# Nanobody substitutions against Bacteroidales TonB

The target is the energy transducer TonB from Bacteroidales, possibly a single domain of it.

Target sequence: MPALMKWLSTNLKYPEEAAKNDVQGRVVVKFIVDKDGSVRDATVVKGVDKELDKEAIRLVMSMPKWVPAKVNEQVVASYFNLPVTFKITAPENESTTTKQ

Starting nanobody, numbered sequentially: QVQLVESGGGSVQPGGSLRLSCVVSGYSVSDLYIGWFRQVPGKGLEWVSGIGDAVDFTYYADSVKGRFTISQDNAKNTVYLQMNSLKPEDTAMYYCAAVDYDEDEGEIQTYWGKGTQVTVSS

Predicted structure:
């Protein structure tokens, strides 16, 4: 598992209505890593659901700074495409008032 | 450290084919998100194709769909880009790149090869 994909899954905030309705899938987000390492112009190129697509954009825009591409000793902007996977897994028991 | 070495570039006539190779060391390709980029003069790097084998994901730019195929050979730790039906506008320096999250530095690292030139002309 790529470390970036682990970061995405850890920081993903599953939209409440999508989770209640068992809405799952993979959103593909295109974005630019600019010369200063900042992420900009994130857009959905393969969507699943309005709420999942929104969260995928938020998540990508919240990534840590990137080390930008350096080609022939020159820093350049570059486009990237990342899949953001929304999968509902069974939570551990969340009944906190009865746990001892 | 991840190291990437591209090969397979060259000159071909329009309609020809080439296969680019990206040999990876220092990490398993099965654990990486790897892409082929090309640099068009006067512009930034265009993401041509990518593969995240561990998450069953492939990507192609619209300009190359149906003509280019990305694949991975885990035994050789190598990613390939089969380029068919080449056009003059495919002329570029092609780079293999890998993306890694460096938790200690708190930043996303990109590792790039030196590039391999593809020239499509008569």
């Amino acid at each position: 598992m790529p470390a970036l994909m682990k970061w995405l899954s850890t920081n993903l905030k599953y939209p409440e209505e999508a989770a209640k309705n068992d809405v799952q899938g993979r959103v593909v987000v295109k974005f630019i890593v600019d010369k200063d390492g900042s992420v900009r112009d994130a857009t959905v190129v393969k969507g699943v659901d309005k709420e999942l697509d929104k969260e995928a954009i938020r998540l990508v825009m919240s990534m840590p700074k990137w080390v930008p591409a350096k080609v022939n000793e020159q820093v350049v902007a570059s486009y990237f495409n990342l899949p953001v996977t929304f999968k509902i897994t069974a939570p551990e028991n969340e009944s906190t008032t009865t746990k001892q | 450290q991840v190291q990437l070495v591209e090969s397979g570039g060259g000159s071909v006539q329009p309609g020809g084919s080439l296969r680019l190779s990206c040999v990876v060391s220092g990490y398993s390709v099965s654990d990486l998100y790897i892409g082929w980029f090309r640099q068009v003069p006067g512009k930034g790097l265009e993401w041509v194709s990518g593969i995240g084998d561990a998450v069953d994901f492939t990507y192609y730019a619209d300009s190359v769909k149906g003509r280019f195929t990305i694949s991975q050979d885990n035994a050789k730790n190598t990613v390939y880009l089969q380029m068919n039906s080449l056009k003059p506008e495919d002329t570029a320096m092609y780079y293999c790149a890998a993306v890694d999250y460096d938790e200690d530095e708190g930043e996303i690292q990109t590792y790039w090869g030196k590039g391999t030139q593809v020239t499509v002309s008569s």

All structures and effects here come from computational prediction, with no binding measured.

## Tyr33Thr, Asp100Leu, Tyr101Thr

With Tyr33Thr in CDR1 and Asp100Leu and Tyr101Thr in CDR3, the predicted effect on binding is strongly unfavorable. Tyr33 lies against target Met5 and Leu82 and hydrogen-bonds to the Asn81 backbone; threonine does neither. Thr101 keeps target Trp7 but loses Ala3 and Pro64, while position 100 stays peripheral. Shrinking two aromatics probably costs burial, though neither substitution is isolated.

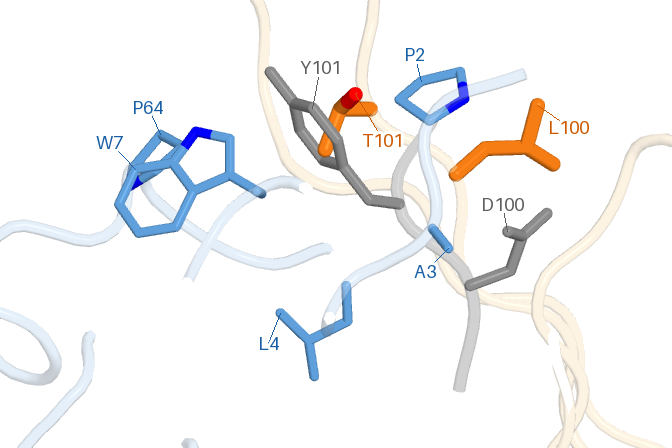
Tyr101Thr and Asp100Leu near target Ala3, Trp7 and Pro64, with old side chains gray, new ones orange and target residues blue. The close-ups each come from a single predicted structure, whose polar contacts are dashed; the text goes by what most predictions agree on, which may be fewer bonds.

## Leu32Tyr, Tyr59Asn, Ile108Glu

Given Leu32Tyr (CDR1), Tyr59Asn (CDR2) and Ile108Glu (CDR3), the nanobody is predicted to bind much less strongly. No reliable complex emerges. In the parent, Leu32 is peripheral, Tyr59 hydrogen-bonds to target Asn81, and Ile108 nestles against target Leu4, Met63 and Trp66. A carboxylate in that hydrophobic patch is a plausible culprit.

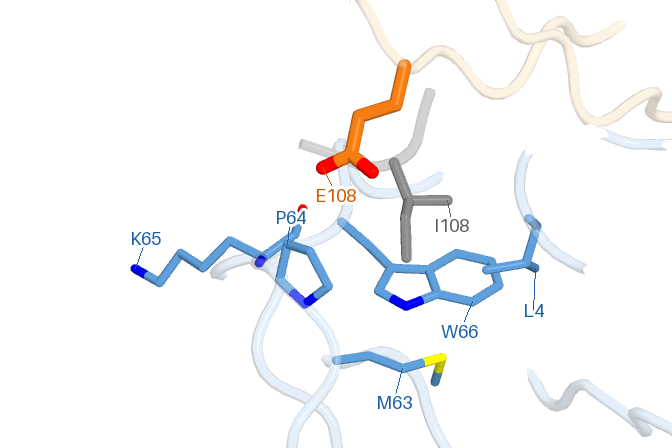
Ile108Glu, overlaid on the parent's pose, near target Leu4, Met63 and Trp66.

## Tyr59His, Glu107Pro, Thr110Ser

For the variant carrying Tyr59His plus Glu107Pro and Thr110Ser in CDR3, modelled association is disfavored relative to the parent. His59 still touches target Asn81 but loses the hydrogen bond. Ser110 keeps its bond to the target Val67 backbone but, lacking threonine's methyl, leaves Trp66. Pro107's added contacts with target Lys65 and Trp66 apparently cannot compensate.

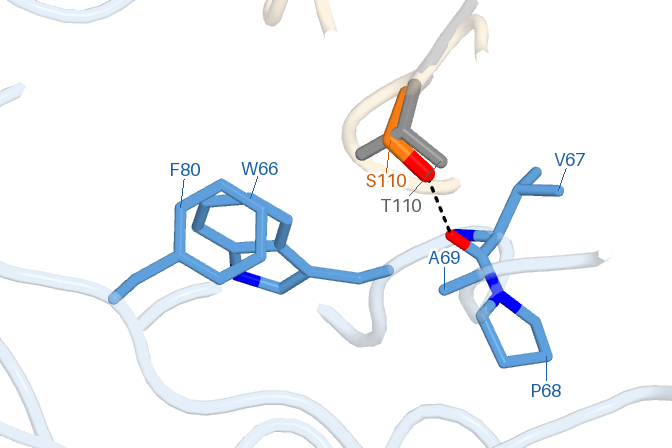
Thr110Ser near target Trp66 and Val67.

## Phe57Ile

Phe57Ile, in CDR2, comes out as unfavorable for predicted binding. The ring spans target Arg26, Val28 and Pro83, whereas isoleucine reaches only Pro83. Binder Tyr59 also loses its hydrogen bond to target Asn81. A broad, flat side chain seems to cover this strand surface better.

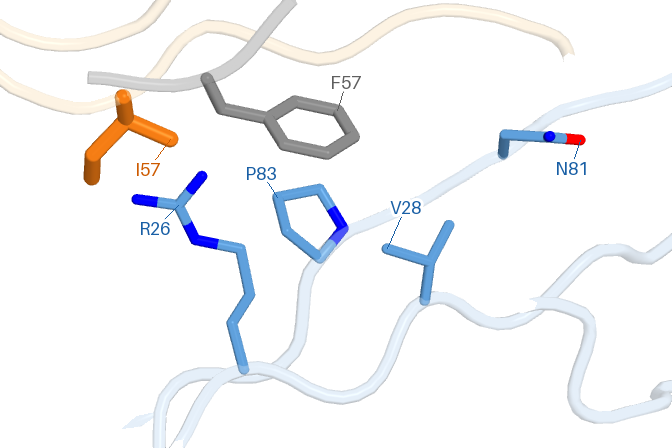
Phe57Ile near target Arg26, Val28 and Pro83.

## Tyr59Leu, Asp100Tyr, Tyr101Leu

With Tyr59Leu, Asp100Tyr and Tyr101Leu, the nanobody is expected to bind less strongly. Leu59 reaches target Val28 but cannot hydrogen-bond to Asn81. Leu101 trades target Pro64 for Leu4, and Tyr100 finds no lasting partner. The lost polar bond and ring may both matter.

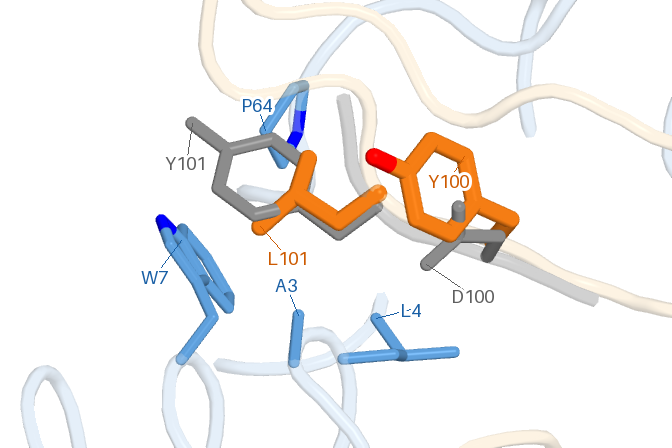
Tyr101Leu and Asp100Tyr near target Leu4, Trp7 and Pro64.

## Gly52Ile, Val99Tyr, Glu107Val

For Gly52Ile (CDR2) with Val99Tyr and Glu107Val (CDR3), predicted association is favored over the parent. Ile52 reaches target Pro83, which glycine does not. Tyr99 meets the same target residues as valine, Trp66 and Phe80, perhaps with better aromatic packing. Val107 only skims the target loop around Val67. Credit is not separable here, and this variant becomes the parent.

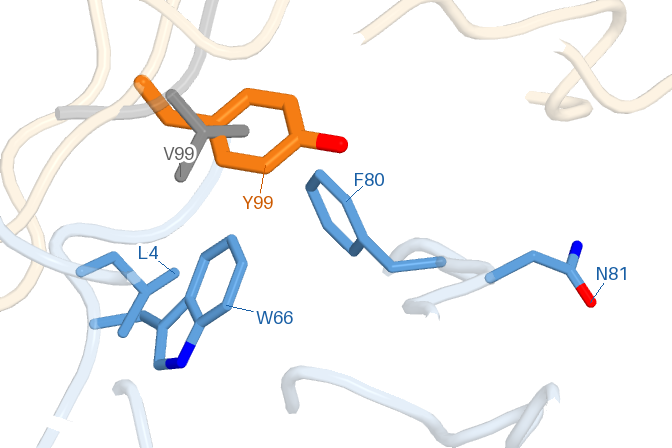
Val99Tyr near target Trp66 and Phe80.

## Ile108Asp

The computed call on Ile108Asp is strongly unfavorable. Isoleucine rests against target Pro64 and Trp66, and its backbone hydrogen-bonds with those of Lys65 and Val67. Aspartate loses all of this and merely brushes Val67. Its charge probably resists burial, pulling the backbone pairing apart.

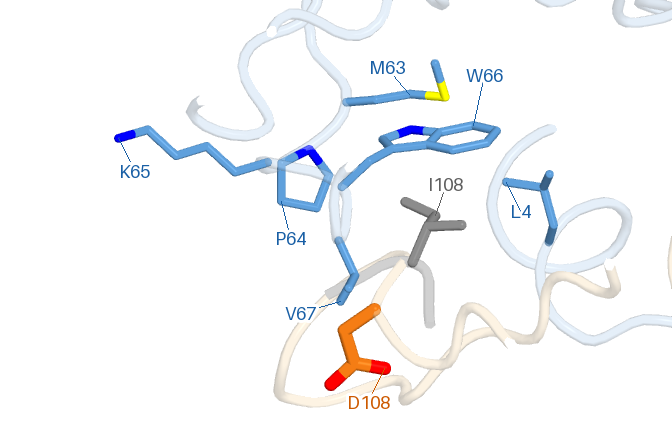
Ile108Asp near target Lys65, Trp66 and Val67.

## Ile52Thr

With Ile52Thr, the nanobody is predicted to bind more strongly. Threonine only grazes target Met5 and Pro83, but binder Tyr59 gains contact with Pro83 and a hydrogen bond to the target Asn81 backbone. The smaller side chain may let its neighbors settle. Thr52 carries forward.

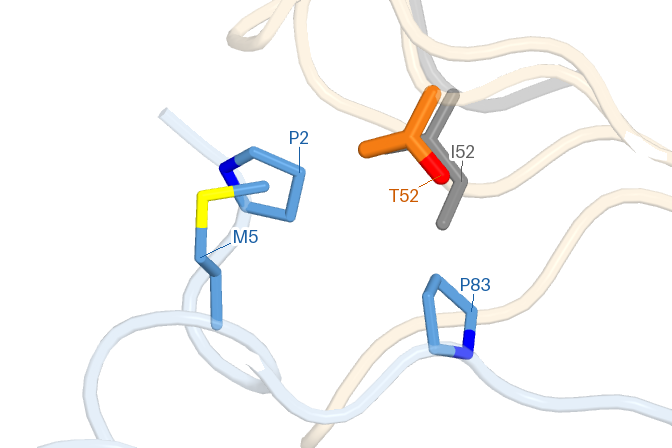
Ile52Thr near target Met5 and Pro83.

## Val107Tyr

For Val107Tyr, modelled association is about on par with the parent. Tyrosine leans on target Val67, where valine makes only glancing contact. The position seems tolerant, and Val107 stays.

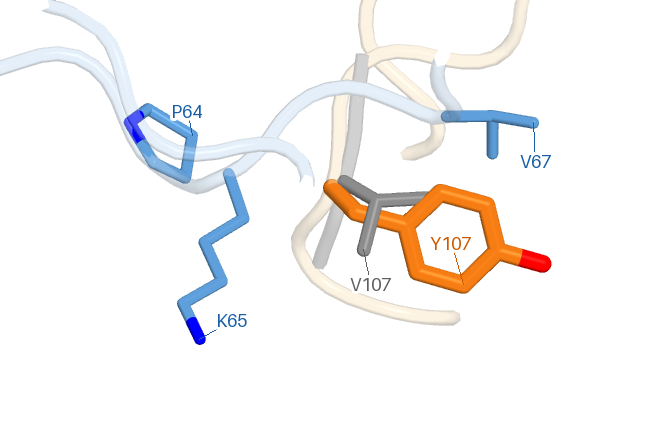
Val107Tyr near target Pro64, Lys65 and Val67.

## Tyr99Leu

Tyr99Leu is predicted to be unfavorable for binding. Leucine still touches target Trp66 and Phe80, but binder Tyr59 loses its hold on target Pro83 and the Asn81 backbone. Hydrophobicity alone seems insufficient; the ring may fit these aromatics better and help position the rest of the interface.

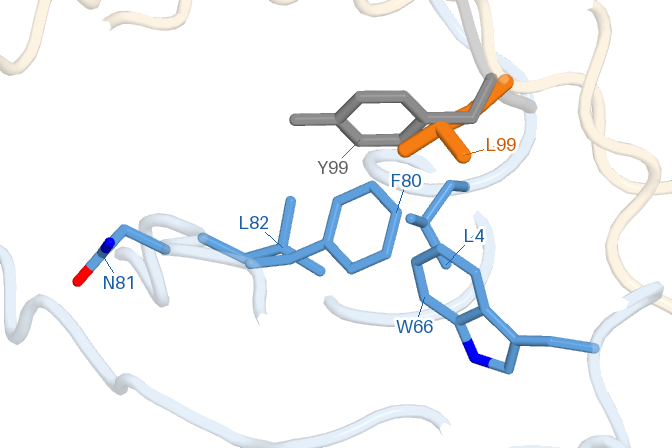
Tyr99Leu near target Trp66 and Phe80.

## Leu32Tyr, Tyr101Phe, Gly106Asn

With Leu32Tyr, Tyr101Phe and Gly106Asn (CDR3), the nanobody is expected to bind about as strongly as the parent. Phe101 preserves tyrosine's contacts with target Ala3, Leu4, Trp7 and Pro64, suggesting the hydroxyl is dispensable. Binder positions 32 and 106 remain at the fringe. The parent is kept.

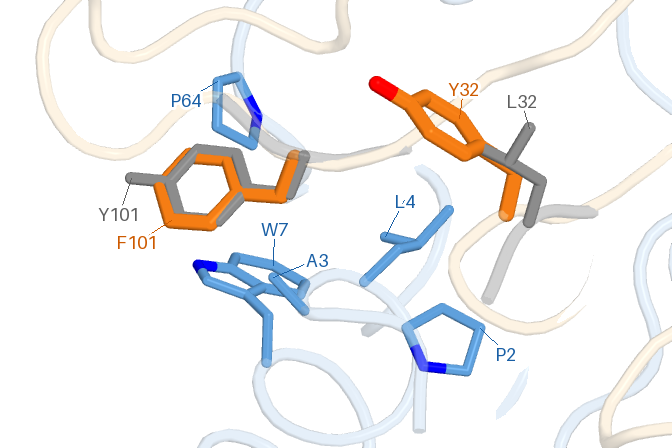
Tyr101Phe and Leu32Tyr near target Pro2, Ala3, Leu4 and Trp7.

## Tyr59Phe, Tyr99Arg, Tyr101Gly

For Tyr59Phe, Tyr99Arg and Tyr101Gly together, predicted association is heavily disfavored. The variant cannot be placed with confidence. It loses the hydroxyl near target Asn81, puts a charge where tyrosine meets target Trp66 and Phe80, and deletes the ring beside target Trp7. Any of these could contribute.

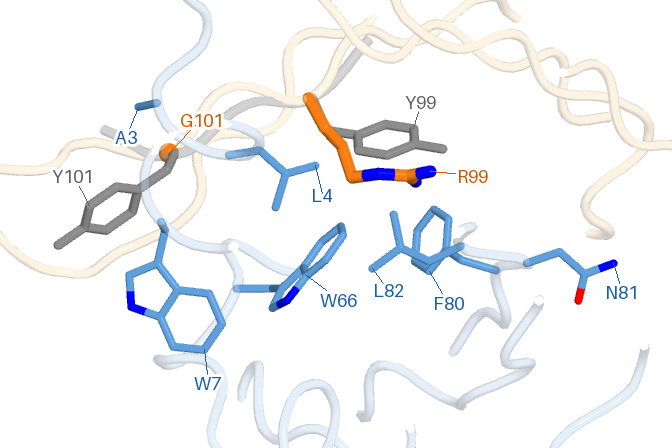
Tyr99Arg and Tyr101Gly near target Trp7, Trp66 and Phe80.

## Thr52Ile, Glu105Arg, Ile108Val

The computed call on Thr52Ile with Glu105Arg and Ile108Val (both CDR3) is favorable. Ile52 regains target Pro83. Val108 gives up target Pro64 but keeps Trp66 and the backbone pairing with Lys65 and Val67. Position 105 has no stable contact before or after. Since threonine earlier beat isoleucine at 52, the gain may lie in CDR3, though the contacts do not explain it. This variant becomes the parent.

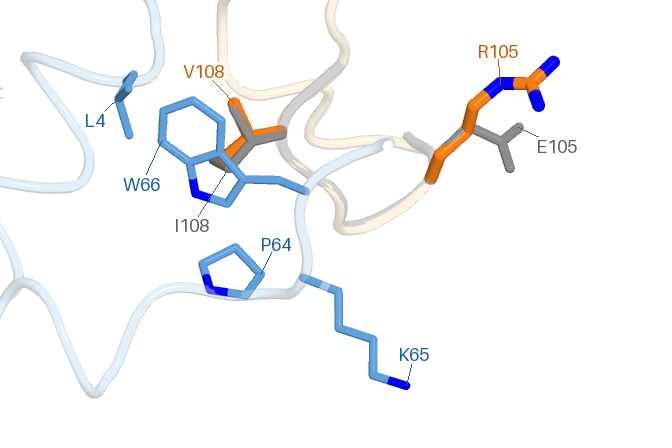
Ile108Val and Glu105Arg near target Pro64, Lys65 and Trp66.

## Ile52Gly, Tyr99Val, Val108Ile

With the reversions Ile52Gly, Tyr99Val and Val108Ile, the nanobody is predicted to bind far less strongly. Gly52 leaves target Pro83, and Val99 trades target Phe80 for Leu4, while Ile108 recovers target Pro64. Binder Arg105 and Val107 remain, so the three reverted positions matter as a group.

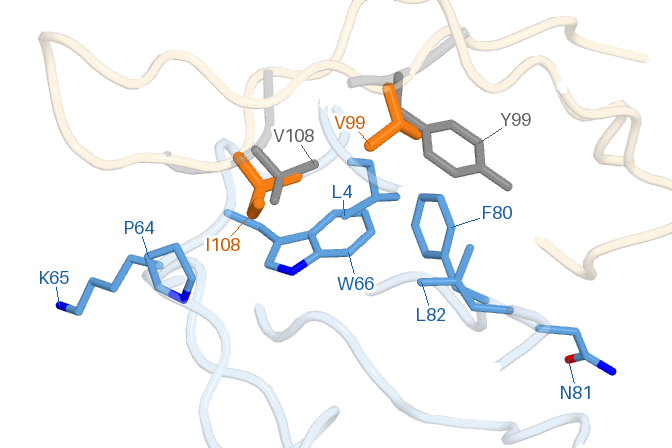
Val108Ile and Tyr99Val near target Pro64, Trp66 and Phe80.

## Ile52Trp

For Ile52Trp, modelled association is strongly disfavored relative to the parent. Beyond target Pro83, the indole now reaches Leu4, Met5 and Leu8, but binder Tyr33 loses target Pro2, Leu4 and Met5. Tryptophan probably crowds Tyr33 off the helix, so its own extra contacts are misleading.

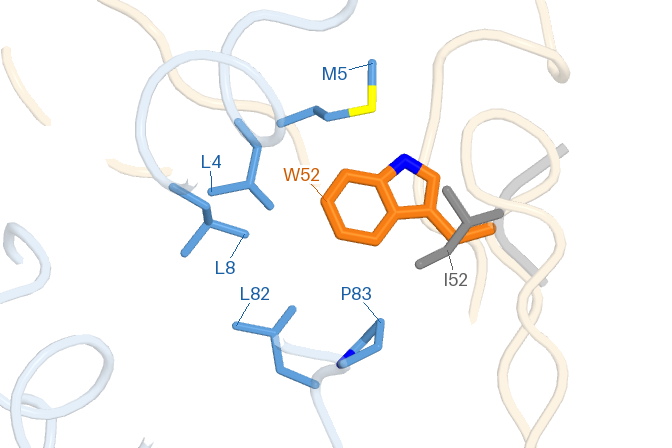
Ile52Trp near target Leu4, Met5, Leu8 and Pro83.

## Ala54Gly, Val108Met, Gln109Tyr

Ala54Gly (CDR2) with Val108Met and Gln109Tyr (CDR3) is predicted to be strongly unfavorable. Gly54 loses alanine's light touch on the target's N-terminus. Met108 keeps the backbone pairing and extends to target Leu4, Trp7, Met63 and Pro64, while Tyr109 firms up contact with target Val67. Meanwhile, binder Tyr33 and Asp100 lose target Pro2. Added bulk may shift the pose, but the cause is unresolved.

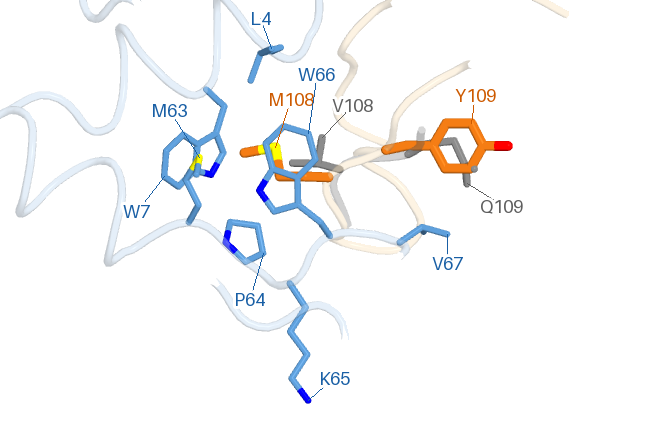
Val108Met and Gln109Tyr near target Leu4, Trp7, Trp66 and Val67.

## The resulting design

The best design carries Gly52Ile, Val99Tyr, Glu105Arg, Glu107Val and Ile108Val. It is predicted to bind far better than the starting nanobody, with a confidently modelled interface.

Final sequence: QVQLVESGGGSVQPGGSLRLSCVVSGYSVSDLYIGWFRQVPGKGLEWVSGIIDAVDFTYYADSVKGRFTISQDNAKNTVYLQMNSLKPEDTAMYYCAAYDYDEDRGVVQTYWGKGTQVTVSS

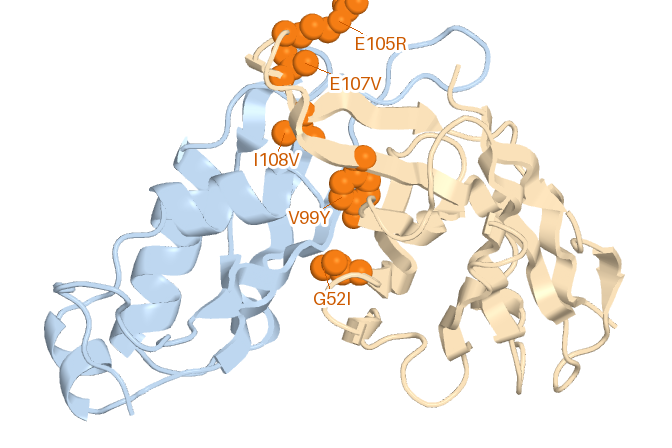
The final complex, with the target pale blue, the binder pale orange and side chains differing from the start as orange spheres.

## What this target wants

The predictions favor aromatics over the target's hydrophobic surfaces: Tyr99 against Trp66 and Phe80, Phe57 over Arg26 and Pro83, and, on less direct evidence, Tyr33 and either Tyr101 or Phe101 on the N-terminal helix. Binder Tyr59 supplies both a ring and a hydrogen bond at target Asn81.

Backbone pairing is the other theme. Binder position 108 pairs with target Lys65 and Val67 and suits a branched hydrophobe, valine or isoleucine. Framework Leu45 and Trp47 pair with target Ala77 and Tyr79, while Phe37, Trp47 and Trp112 surround target Phe80; these framework positions were never varied.

Binder position 52 suits a modest side chain, threonine or isoleucine, and positions 32, 106 and 107 appear forgiving. The predictions argue against acids at 108, tryptophan at 52, and replacing the interface rings with smaller side chains.